Interviewer: The target is a roadblock/LC7 domain-containing protein from Flavobacteriaceae, possibly one domain of it. The binder is an antibody Fv, with residues numbered sequentially along each chain. Here are the sequences we start from.
Target sequence: MHPLLQISMIDLNKLKEETGANIVVIADKDGKIIDSINTEYSKNLALMGQAAFSMCNNLLNDISSSSLDQLIARSADNYFIVNKIKSDNLVLIASDNLSRFGLVLKYMNSINNKY
Starting heavy and light chains: VH: QVQLQQSGAELARPGASVKLSCKASGYNSLYGYINWVKQRTGQGLEWIGEIHLLLGKTYYNEKFKGKATLTADKSSSTAYMQLSSLTSEDSAVYFCTRPYLDFTKGPTGFAYWGQGTLVTVSA VL: QAVVTQESALTTSPGETVTLTCRSSTGAITTSNSPNWVQEKPDHLFTGLIGGTSNRAPGVPARFSGSLIGDKAALTITGAQTEDEAIYFCALLYNNLYVFGGGTKLTVL

The predicted pose of the binder on its target:
Amino acid sequence: MHPLLQISMIDLNKLKEETGANIVVIADKDGKIIDSINTEYSKNLALMGQAAFSMCNNLLNDISSSSLDQLIARSADNYFIVNKIKSDNLVLIASDNLSRFGLVLKYMNSINNKY
Amino acid sequence: QVQLQQSGAELARPGASVKLSCKASGYNSLYGYINWVKQRTGQGLEWIGEIHLLLGKTYYNEKFKGKATLTADKSSSTAYMQLSSLTSEDSAVYFCTRPYLDFTKGPTGFAYWGQGTLVTVSA
Amino acid sequence: QAVVTQESALTTSPGETVTLTCRSSTGAITTSNSPNWVQEKPDHLFTGLIGGTSNRAPGVPARFSGSLIGDKAALTITGAQTEDEAIYFCALLYNNLYVFGGGTKLTVL
């Protein structure tokens, strides 16, 4: 018996409400969408976000033998955050509301403590 | 403006292969997936698969695995589809299409279409 | 495997409101299926109208709107025009794979 039913614990609607993000997505380690609210845009974000996460993880391993838990990319106008959770799945958000960045980061960090 | 320019008509014999191209141009031509769609005369549309021009990731309709192979050349912003072991069932018009991606207004998955490439397979 | 079903044909008149529907064999359509609507006019002229359930593509007239109605996705043309005579396809996303419906031939008389 192999339980494969652990992904449903993340509520995407709550994630969107708490972060105010324009895009929220859960993807597997290869960037394939598991669940999203805005799926067409999320397919591109998931794939490119996973690729960026992987490259940054490799760089971190080179310099410190550590694995990457979180990638943050921020510009003057917007940001995205990629979290790796315990299942090796990725939780990605993108937002144009920089005024909430600190609150959003705190919420995203709490996801890693739960999942 | 995003433009999709497809290669010209193909006439092939059963058992042969053909390789179709779709060149993307305009703003962010490498951004997102290029989708391929088949339309047989007087019939609806079949989604074949998609490829990300920059990163090469592909997804295929199971029906077309083994028939269609998608590749990309990011330096020329061109997607390719090879159709192998051709039969009369492969005679159709093939389209490439791509999304319009707008962070604020929301996306449209099949916004822009190429002009189509006619493939005719005859003995 | 999922099957996407549309009316085969509908007839309307200029100025009337007409609604085309799209149904999934797997159950109720949600925003996760990302319903898309595509118009085909004569000579293989394809134009994307709607994506993500309700998002209009650039340049698409406001008379075209997309929604979820009950278990189905819907394309509504409010105040149909003779130029809207076309074939309309919906497409639904399933586990990163798209499936097109059979298309609805809309006649405007």
């Amino acid at each position: 018996m192999h339980p494969l039913l652990q992904i449903s614990m993340i509520d995407l609607n709550k994630l969107k409400e708490e972060t105010g993000a324009n895009i929220v997505v859960i993807a597997d380690k290869d960037g394939k969408i598991i669940d999203s609210i805005n799926t067409e845009y999320s397919k591109n974000l998931a794939l490119m976000g996973q690729a960026a996460f992987s490259m940054c993880n490799n760089l971190l391993n080179d310099i410190s033998s550590s694995s990457l838990d979180q990638l943050i990319a921020r510009s003057a106008d917007n940001y995205f955050i990629v979290n790796k959770i315990k299942s090796d799945n990725l939780v990605l958000i993108a937002s144009d509301n920089l005024s909430r960045f600190g609150l959003v980061l705190k919420y995203m960090n709490s996801i890693n403590n739960k999942y | 403006q995003v433009q999709l320019q497809q290669s010209g008509a193909e006439l092939a014999r059963p058992g042969a292969s053909v390789k179709l191209s779709c060149k993307a141009s305009g703003y962010n031509s490498l951004y997102g997936y290029i989708n391929w769609v088949k339309q047989r005369t007087g019939q609806g549309l079949e989604w074949i698969g998609e490829i990300h021009l920059l990163l090469g990731k592909t997804y295929y309709n199971e029906k077309f695995k083994g028939k269609a192979t998608l590749t990309a050349d990011k330096s020329s912003s061109t997607a390719y589809m090879q159709l192998s072991s051709l039969t009369s069932e492969d005679s159709a018009v093939y389209f490439c299409t791509r999304p319009y991606l707008d962070f604020t207004k929301g996306p449209t998955g099949f916004a822009y279409w190429g002009q189509g490439t006619l493939v005719t397979v005859s003995a | 495997q999922a099957v996407v079903t549309q009316e085969s044909a509908l007839t309307t008149s200029p100025g009337e409101t007409v609604t085309l529907t799209c149904r999934s064999s797997t159950g109720a359509i949600t925003t996760s299926n990302s319903p898309n609507w595509v118009q085909e006019k004569p000579d293989h002229l394809f134009t994307g109208l709607i994506g993500g359930t309700s998002n209009r593509a650039p340049g698409v007239p406001a008379r075209f709107s997309g929604s979820l109605i009950g278990d189905k996705a819907a394309l509504t043309i409010t105040g149909a025009q003779t130029e809207d005579e076309a074939i309309y396809f919906c497409a639904l996303l399933y586990n990163n794979l798209y499936v097109f419906g059979g298309g609805t031939k809309l006649t405007v008389l």
How does this design sit on the target?

Designer: First, a caution: both the structures and the binding outcomes here are computed from modelled complexes, not measured. In the model, the two chains straddle a target helix running from Thr39 to Ala51 and reach neighbouring loops and strands. Heavy-chain Glu50 forms a salt bridge with target Lys43, while heavy-chain His52 and Leu55 pack on target Leu47 and Met48. Heavy-chain Phe103 reaches target strand residues Asn22, Ile23, Ala94 and Ser95. On the light-chain side, Ser34 and Asn36 hydrogen-bond to target Glu40, and Asn96 touches Lys32, Ile33 and Lys43. This is the working design until a variant improves on it.

Interviewer: Take heavy-chain K57Y, in CDR-H2. What does an aromatic ring do there in place of a charged chain?

Designer: Predicted binding is unchanged, so the working design stays. Lys57 packs on target Leu47, and Tyr57 does the same. Either side chain can probably cover that greasy residue, which would explain why the exchange matters so little.

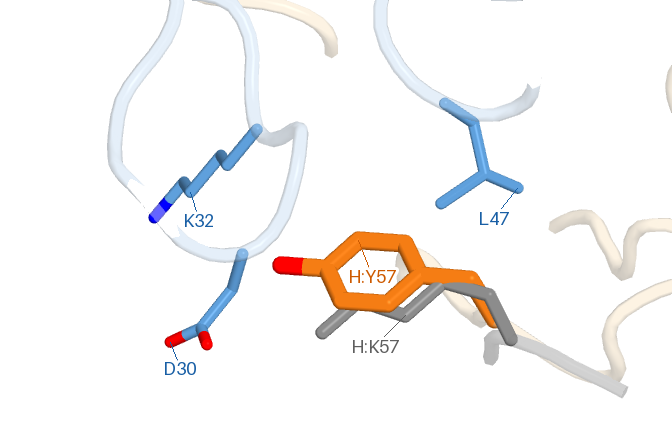
Close-up of heavy-chain K57Y near target Asp30, Lys32 and Leu47, with the old side chain in gray, the new one in orange and the target's residues in blue. Each close-up shows one of several predicted models, with close polar atoms joined by dashes; only those that persist from model to model count as bonds in the text.

Interviewer: And heavy-chain Y33F in CDR-H1, which removes only a hydroxyl group?

Designer: That variant leaves predicted binding about where it was, and it isn't carried forward. Tyr33 packs on target Lys43 and Leu47, and Phe33 keeps both contacts. The ring seems to do the work here, since the hydroxyl makes no hydrogen bond to the target in the model.

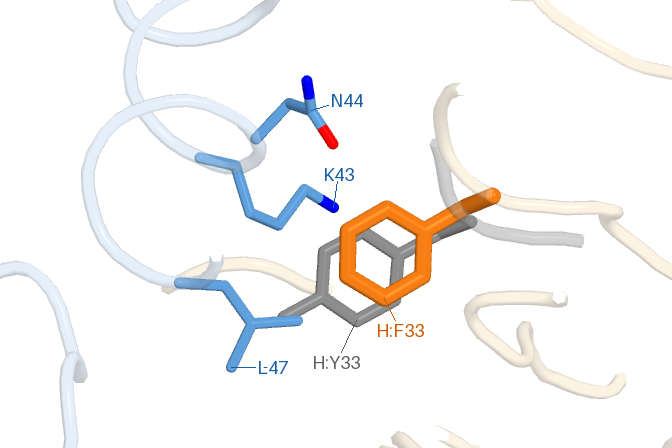
Close-up of heavy-chain Y33F with target Lys43, Asn44 and Leu47.

Interviewer: Back at heavy-chain position 57, K57R keeps the positive charge but changes the side chain's shape. How does it fare?

Designer: Predicted binding is again unchanged, and Lys57 stays. Arg57 still packs on target Leu47 and adds a hydrogen bond to the backbone of target Asp30. Meanwhile, light-chain Asn96 loses its packing on target Lys32 and its backbone hydrogen bond to Lys43. The gain may simply be offset by those losses.

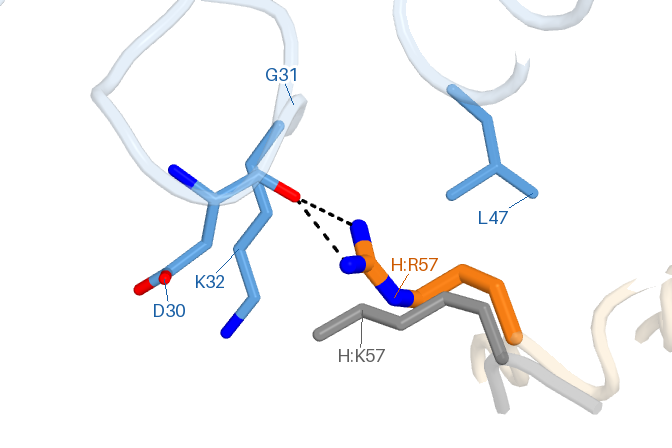
Close-up of heavy-chain K57R with target Asp30, Gly31, Lys32 and Leu47.

Interviewer: Now heavy-chain T108R, in CDR-H3. What does a long, positive side chain do there?

Designer: Predicted binding is sharply reduced, so the substitution is dropped. Thr108 only grazes target Glu40 in the working design. With Arg108, the modelling gives no complex that can be trusted, so there are no new contacts to read. Opposite charges might suggest attraction to Glu40, but the arginine's bulk may be hard to fit.

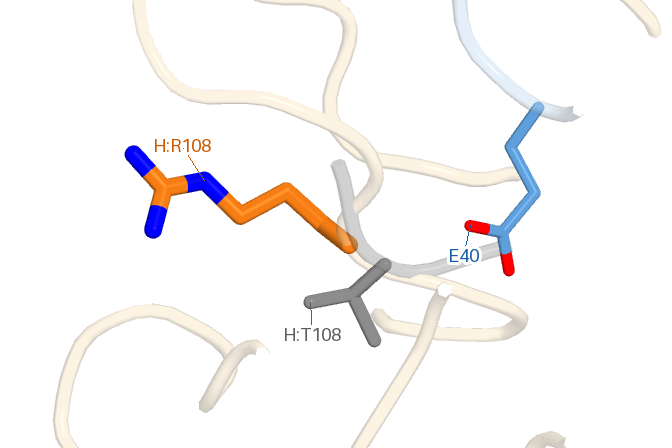
Heavy-chain T108R laid onto the earlier design's pose, with target Glu40.

Interviewer: Heavy-chain F103W swaps one aromatic side chain for a larger one in CDR-H3. Does the size matter?

Designer: Not noticeably: predicted binding is unchanged, and Phe103 remains. Phe103 packs on target Asn22, Ile23, Tyr41, Ala94, Ser95 and Asp96. Trp103 keeps all of these and also reaches Asn78. Phenylalanine probably fills this site well enough already that the extra surface adds little.

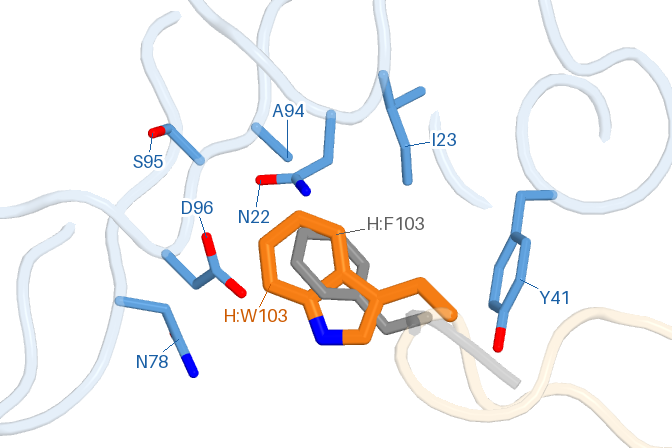
Close-up of heavy-chain F103W with target Asn22, Ile23, Tyr41, Asn78, Ala94, Ser95 and Asp96.

Interviewer: Light-chain G51S is a small substitution in the framework, right beside CDR-L2. What follows?

Designer: Predicted binding falls steeply, and Gly51 is kept. Gly51 has only marginal contact with target Glu40, but its neighbour, light-chain Gly52, makes a backbone hydrogen bond to that residue. The variant yields no reliable modelled complex. Serine may disturb the local backbone, though the contacts alone don't explain so large a drop.

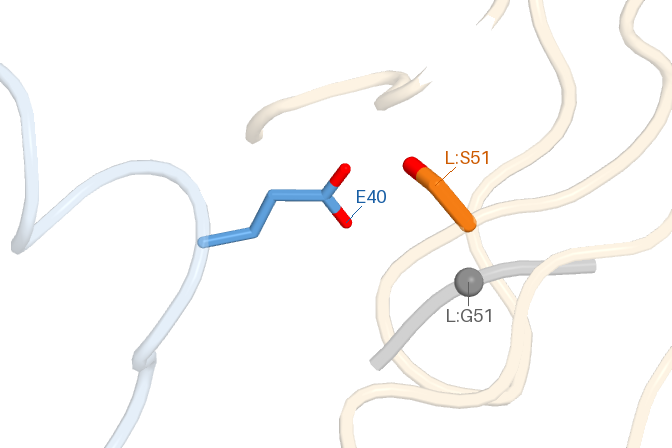
Close-up of light-chain G51S with target Glu40.

Interviewer: What about heavy-chain Y31N in CDR-H1, which trades an aromatic ring for a short polar side chain?

Designer: Predicted binding holds steady, without a gain, so Tyr31 stays. Tyr31 hydrogen-bonds to target Tyr41 and Asn44 and packs on Asn44 and Met48. Asn31 keeps only the hydrogen bond to Asn44. That surviving polar contact may be enough at this position, with the rest of the ring's contacts contributing little.

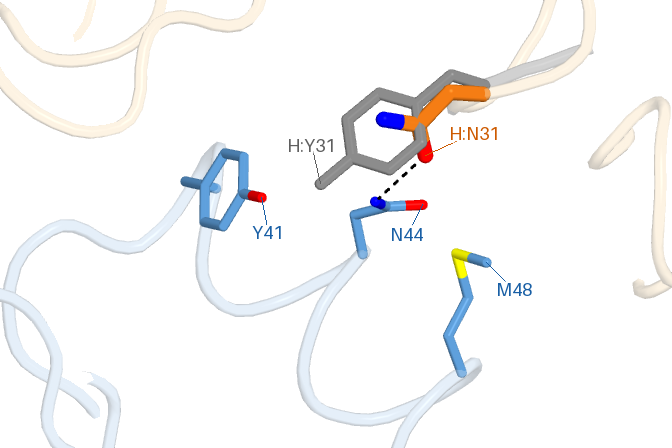
Close-up of heavy-chain Y31N with target Tyr41, Asn44 and Met48.

Interviewer: Heavy-chain L101F puts a ring in place of an aliphatic side chain in CDR-H3. Is that any different?

Designer: It makes no clear difference to predicted binding, and Leu101 is retained. Leu101 packs on target Tyr41 and Asn44; Phe101 keeps Tyr41 but exchanges Asn44 for Ile23. The hydrogen bond from heavy-chain Tyr31 to target Tyr41 also disappears. One hydrophobic side chain seems to stand in for the other, with contacts traded rather than accumulated.

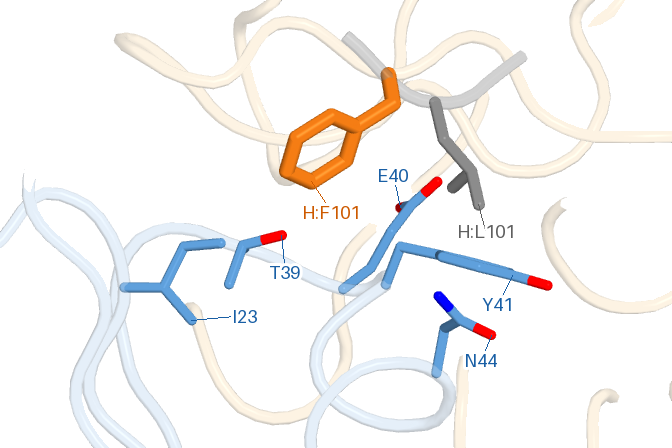
Close-up of heavy-chain L101F with target Ile23, Thr39, Glu40, Tyr41 and Asn44.

Interviewer: Light-chain N36R, in CDR-L1, sets a positive charge near target Glu40. Does the charge help?

Designer: No, predicted binding is greatly reduced, and Asn36 stays. Asn36 hydrogen-bonds to Glu40 in the working design. For Arg36, no dependable arrangement emerges from the modelling, so its contacts can't be assessed. The longer side chain may not fit where the compact asparagine does, whatever its charge offers.

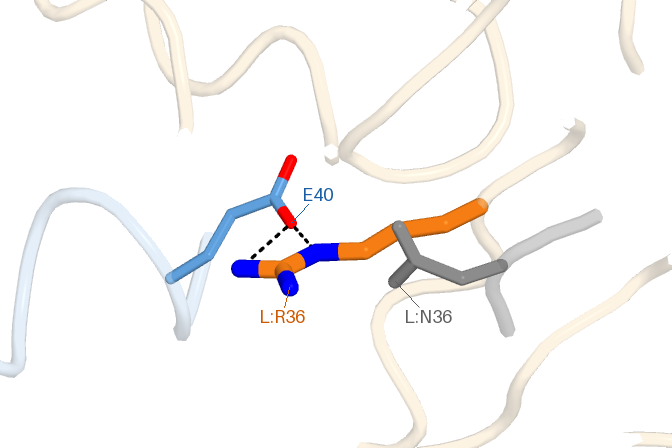
Close-up of light-chain N36R with target Glu40.

Interviewer: Light-chain N96Y, in CDR-L3, replaces a small polar side chain with a large aromatic one. What happens?

Designer: Predicted binding is improved, and this variant becomes the working design. Asn96 packs on target Lys32, hydrogen-bonds to the backbone of Ile33 and makes a backbone hydrogen bond to Lys43. Tyr96 keeps the bond to Ile33 and packs on Ile33, Thr39 and Lys43, giving up Lys32. Its broader ring likely covers more of this surface. Some heavy-chain contacts with target Tyr41 and Asn44 are lost, but they don't cancel the predicted gain.

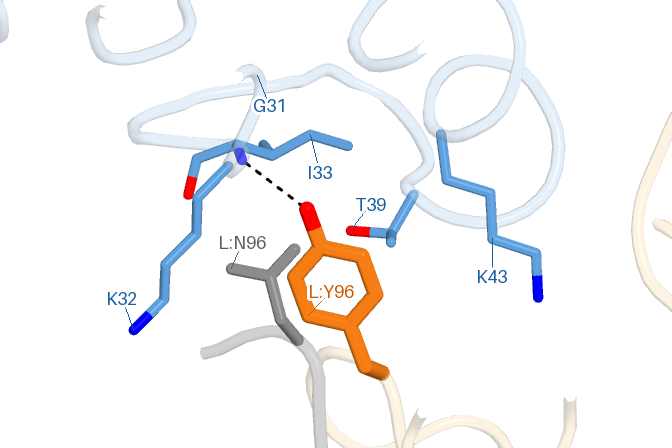
Close-up of light-chain N96Y with target Gly31, Lys32, Ile33, Thr39 and Lys43.

Interviewer: With Tyr96 in place, consider heavy-chain G106Y. What does a full side chain do where CDR-H3 had none?

Designer: It improves predicted binding again, so Tyr106 is carried forward. Gly106 makes only slight contact with target Tyr41, whereas Tyr106 packs on both Tyr41 and Asn38. Nearby, heavy-chain Lys105 gains a backbone hydrogen bond to Tyr41. The plausible reason is that an aromatic side chain occupies surface that glycine leaves uncovered.

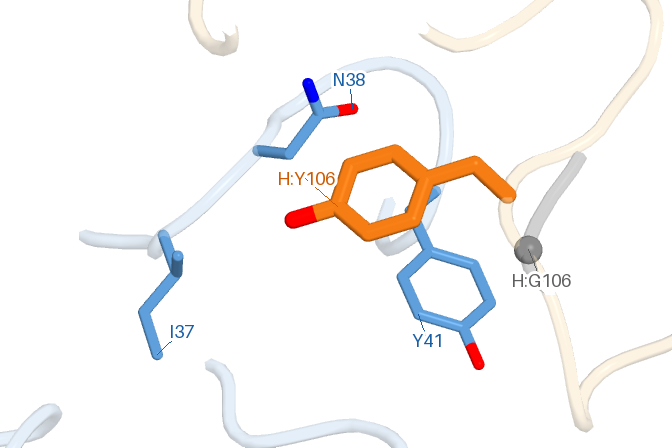
Close-up of heavy-chain G106Y with target Ile37, Asn38 and Tyr41.

Interviewer: Light-chain L93F also sits in CDR-L3. How does a ring compare with leucine there?

Designer: Favorably: predicted binding is improved, and Phe93 joins the working design. Leu93 packs on target Thr39 and Glu40; Phe93 keeps both and adds Lys43. Light-chain Tyr96 also packs on Lys32 now, and heavy-chain Tyr33 on Asn44 and Leu47. The flat, larger ring probably reaches further across the helix than leucine can.

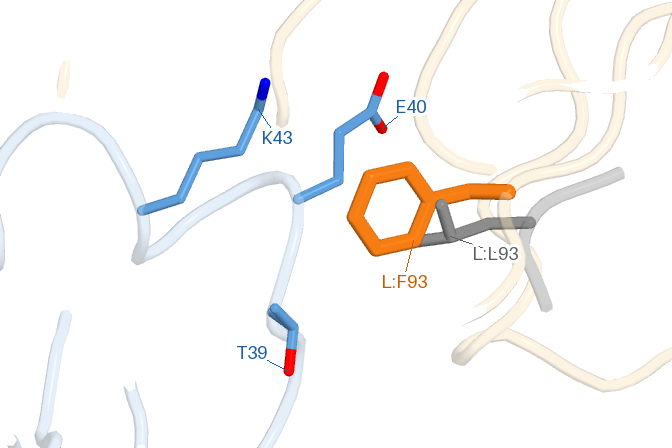
Close-up of light-chain L93F with target Thr39, Glu40 and Lys43.

Interviewer: Light-chain S34E, in CDR-L1, brings in a longer, negatively charged side chain. What is the result?

Designer: Predicted binding is sharply reduced, and Ser34 stays. Ser34 hydrogen-bonds to target Asn38 and Glu40. Glu34 actually shows several contacts, including hydrogen bonds to Thr39 and to the backbone of Thr39 and Glu40. But it also places its negative charge close to that of Glu40, and this repulsion is the likeliest cost. A longer contact list doesn't guarantee stronger predicted binding.

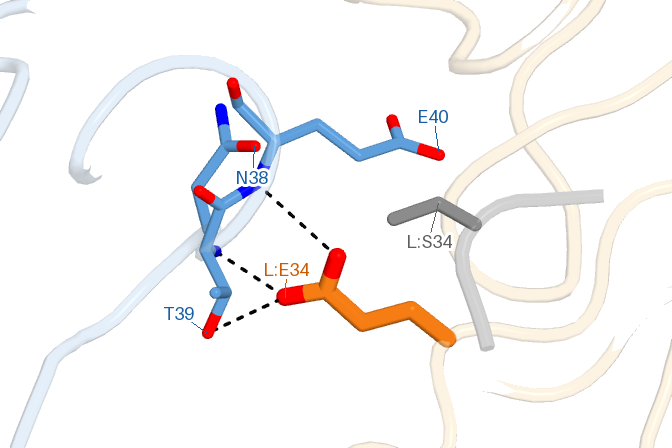
Close-up of light-chain S34E with target Asn38, Thr39 and Glu40.

Interviewer: Light-chain Y96N returns position 96 to its original residue, with the other accepted substitutions still present. Does that matter?

Designer: Very much: predicted binding drops a long way, so Tyr96 remains. Asn96 retains the hydrogen bond to the backbone of target Ile33 and packs on Lys32 and Ile33, but it loses Tyr96's packing on Thr39 and Lys43. Since the hydrogen bond survives, the missing aromatic surface is the more likely cause.

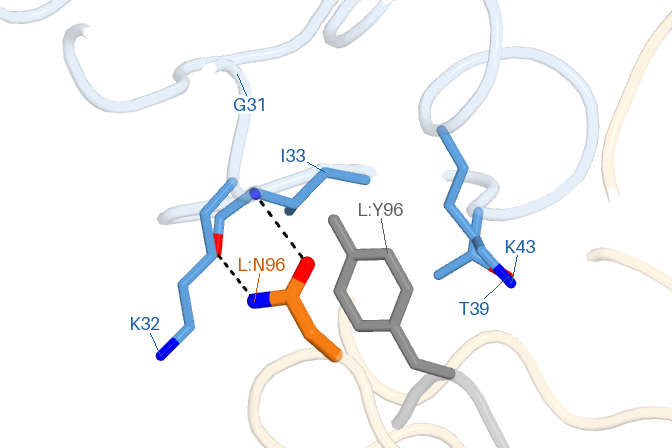
Close-up of light-chain Y96N with target Gly31, Lys32, Ile33, Thr39 and Lys43.

Interviewer: Heavy-chain K57R now comes up again, against this changed background. Is the answer the same?

Designer: Yes, predicted binding is unchanged once more, and Lys57 is kept. Arg57 packs on target Leu47 as lysine does and again hydrogen-bonds to the backbone of Asp30. Heavy-chain Tyr33, however, loses packing on Asn44 and Leu47. As before, the new bond may be balanced by what goes missing nearby.

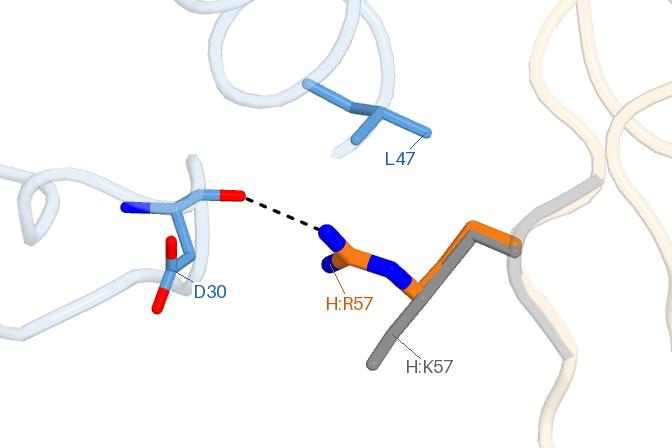
Close-up of heavy-chain K57R with target Asp30 and Leu47.

Interviewer: And heavy-chain Y33K, which replaces a CDR-H1 ring with a positively charged chain?

Designer: Predicted binding is severely reduced, and Tyr33 stays. Tyr33 packs on target Lys43, Asn44 and Leu47. The modelling finds no credible placement for the Lys33 variant, so its contacts are unknown. Losing the ring while adding a positive charge near target Lys43 is a reasonable explanation, and it fits with phenylalanine being tolerated here earlier.

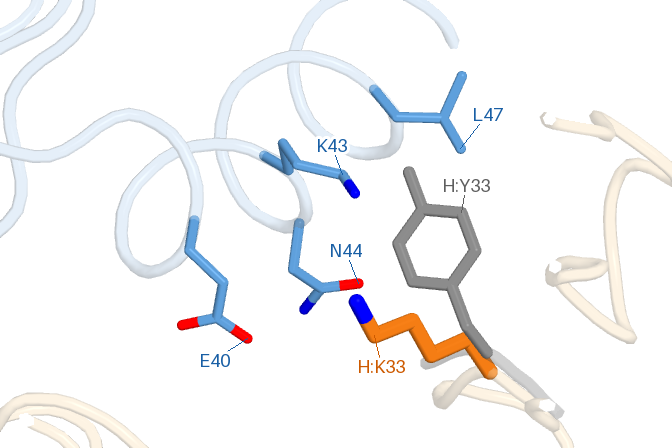
Close-up of heavy-chain Y33K with target Glu40, Lys43, Asn44 and Leu47.

Interviewer: Which design stands as the best overall, and how does it compare with the start?

Designer: It is the working design carrying light-chain N96Y, heavy-chain G106Y and light-chain L93F. Its predicted binding is far better than the starting design's, and its modelled interface is confident.
Final heavy and light chains: VH: QVQLQQSGAELARPGASVKLSCKASGYNSLYGYINWVKQRTGQGLEWIGEIHLLLGKTYYNEKFKGKATLTADKSSSTAYMQLSSLTSEDSAVYFCTRPYLDFTKYPTGFAYWGQGTLVTVSA VL: QAVVTQESALTTSPGETVTLTCRSSTGAITTSNSPNWVQEKPDHLFTGLIGGTSNRAPGVPARFSGSLIGDKAALTITGAQTEDEAIYFCALFYNYLYVFGGGTKLTVL

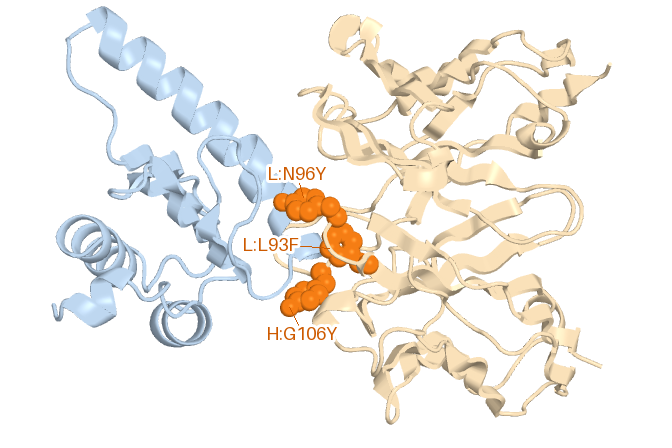
The whole final complex, with the target in pale blue, the binder in pale orange and the side chains that differ from the start shown as orange spheres.

Interviewer: So what does this target want from a binder?

Designer: The predictions favor aromatic side chains around the helix. Light-chain position 96 has the strongest support: tyrosine improves predicted binding, and going back to asparagine loses it. Phenylalanine at light-chain 93 and tyrosine at heavy-chain 106 also help, though neither is tested by reversal. Heavy-chain 33 favors a ring, with tyrosine and phenylalanine equivalent in the starting design, and heavy-chain 103 accepts phenylalanine or tryptophan.

Around target Glu40, the predictions favor small residues: serine at light-chain 34, asparagine at light-chain 36, glycine at light-chain 51 and threonine at heavy-chain 108. It looks wise to avoid glutamate at light-chain 34, where like charges meet, and arginine at light-chain 36 or heavy-chain 108, despite the opposite charge. Lysine at heavy-chain 33, near target Lys43, is also disfavored.

Other positions are more forgiving. Heavy-chain 57 takes lysine, arginine or tyrosine, while 31 accepts asparagine and 101 accepts phenylalanine, at least in the starting design. Heavy-chain Glu50, with its salt bridge to target Lys43, and His52 and Leu55, which pack on Leu47 and Met48, look like anchors worth keeping, but no variant tests them.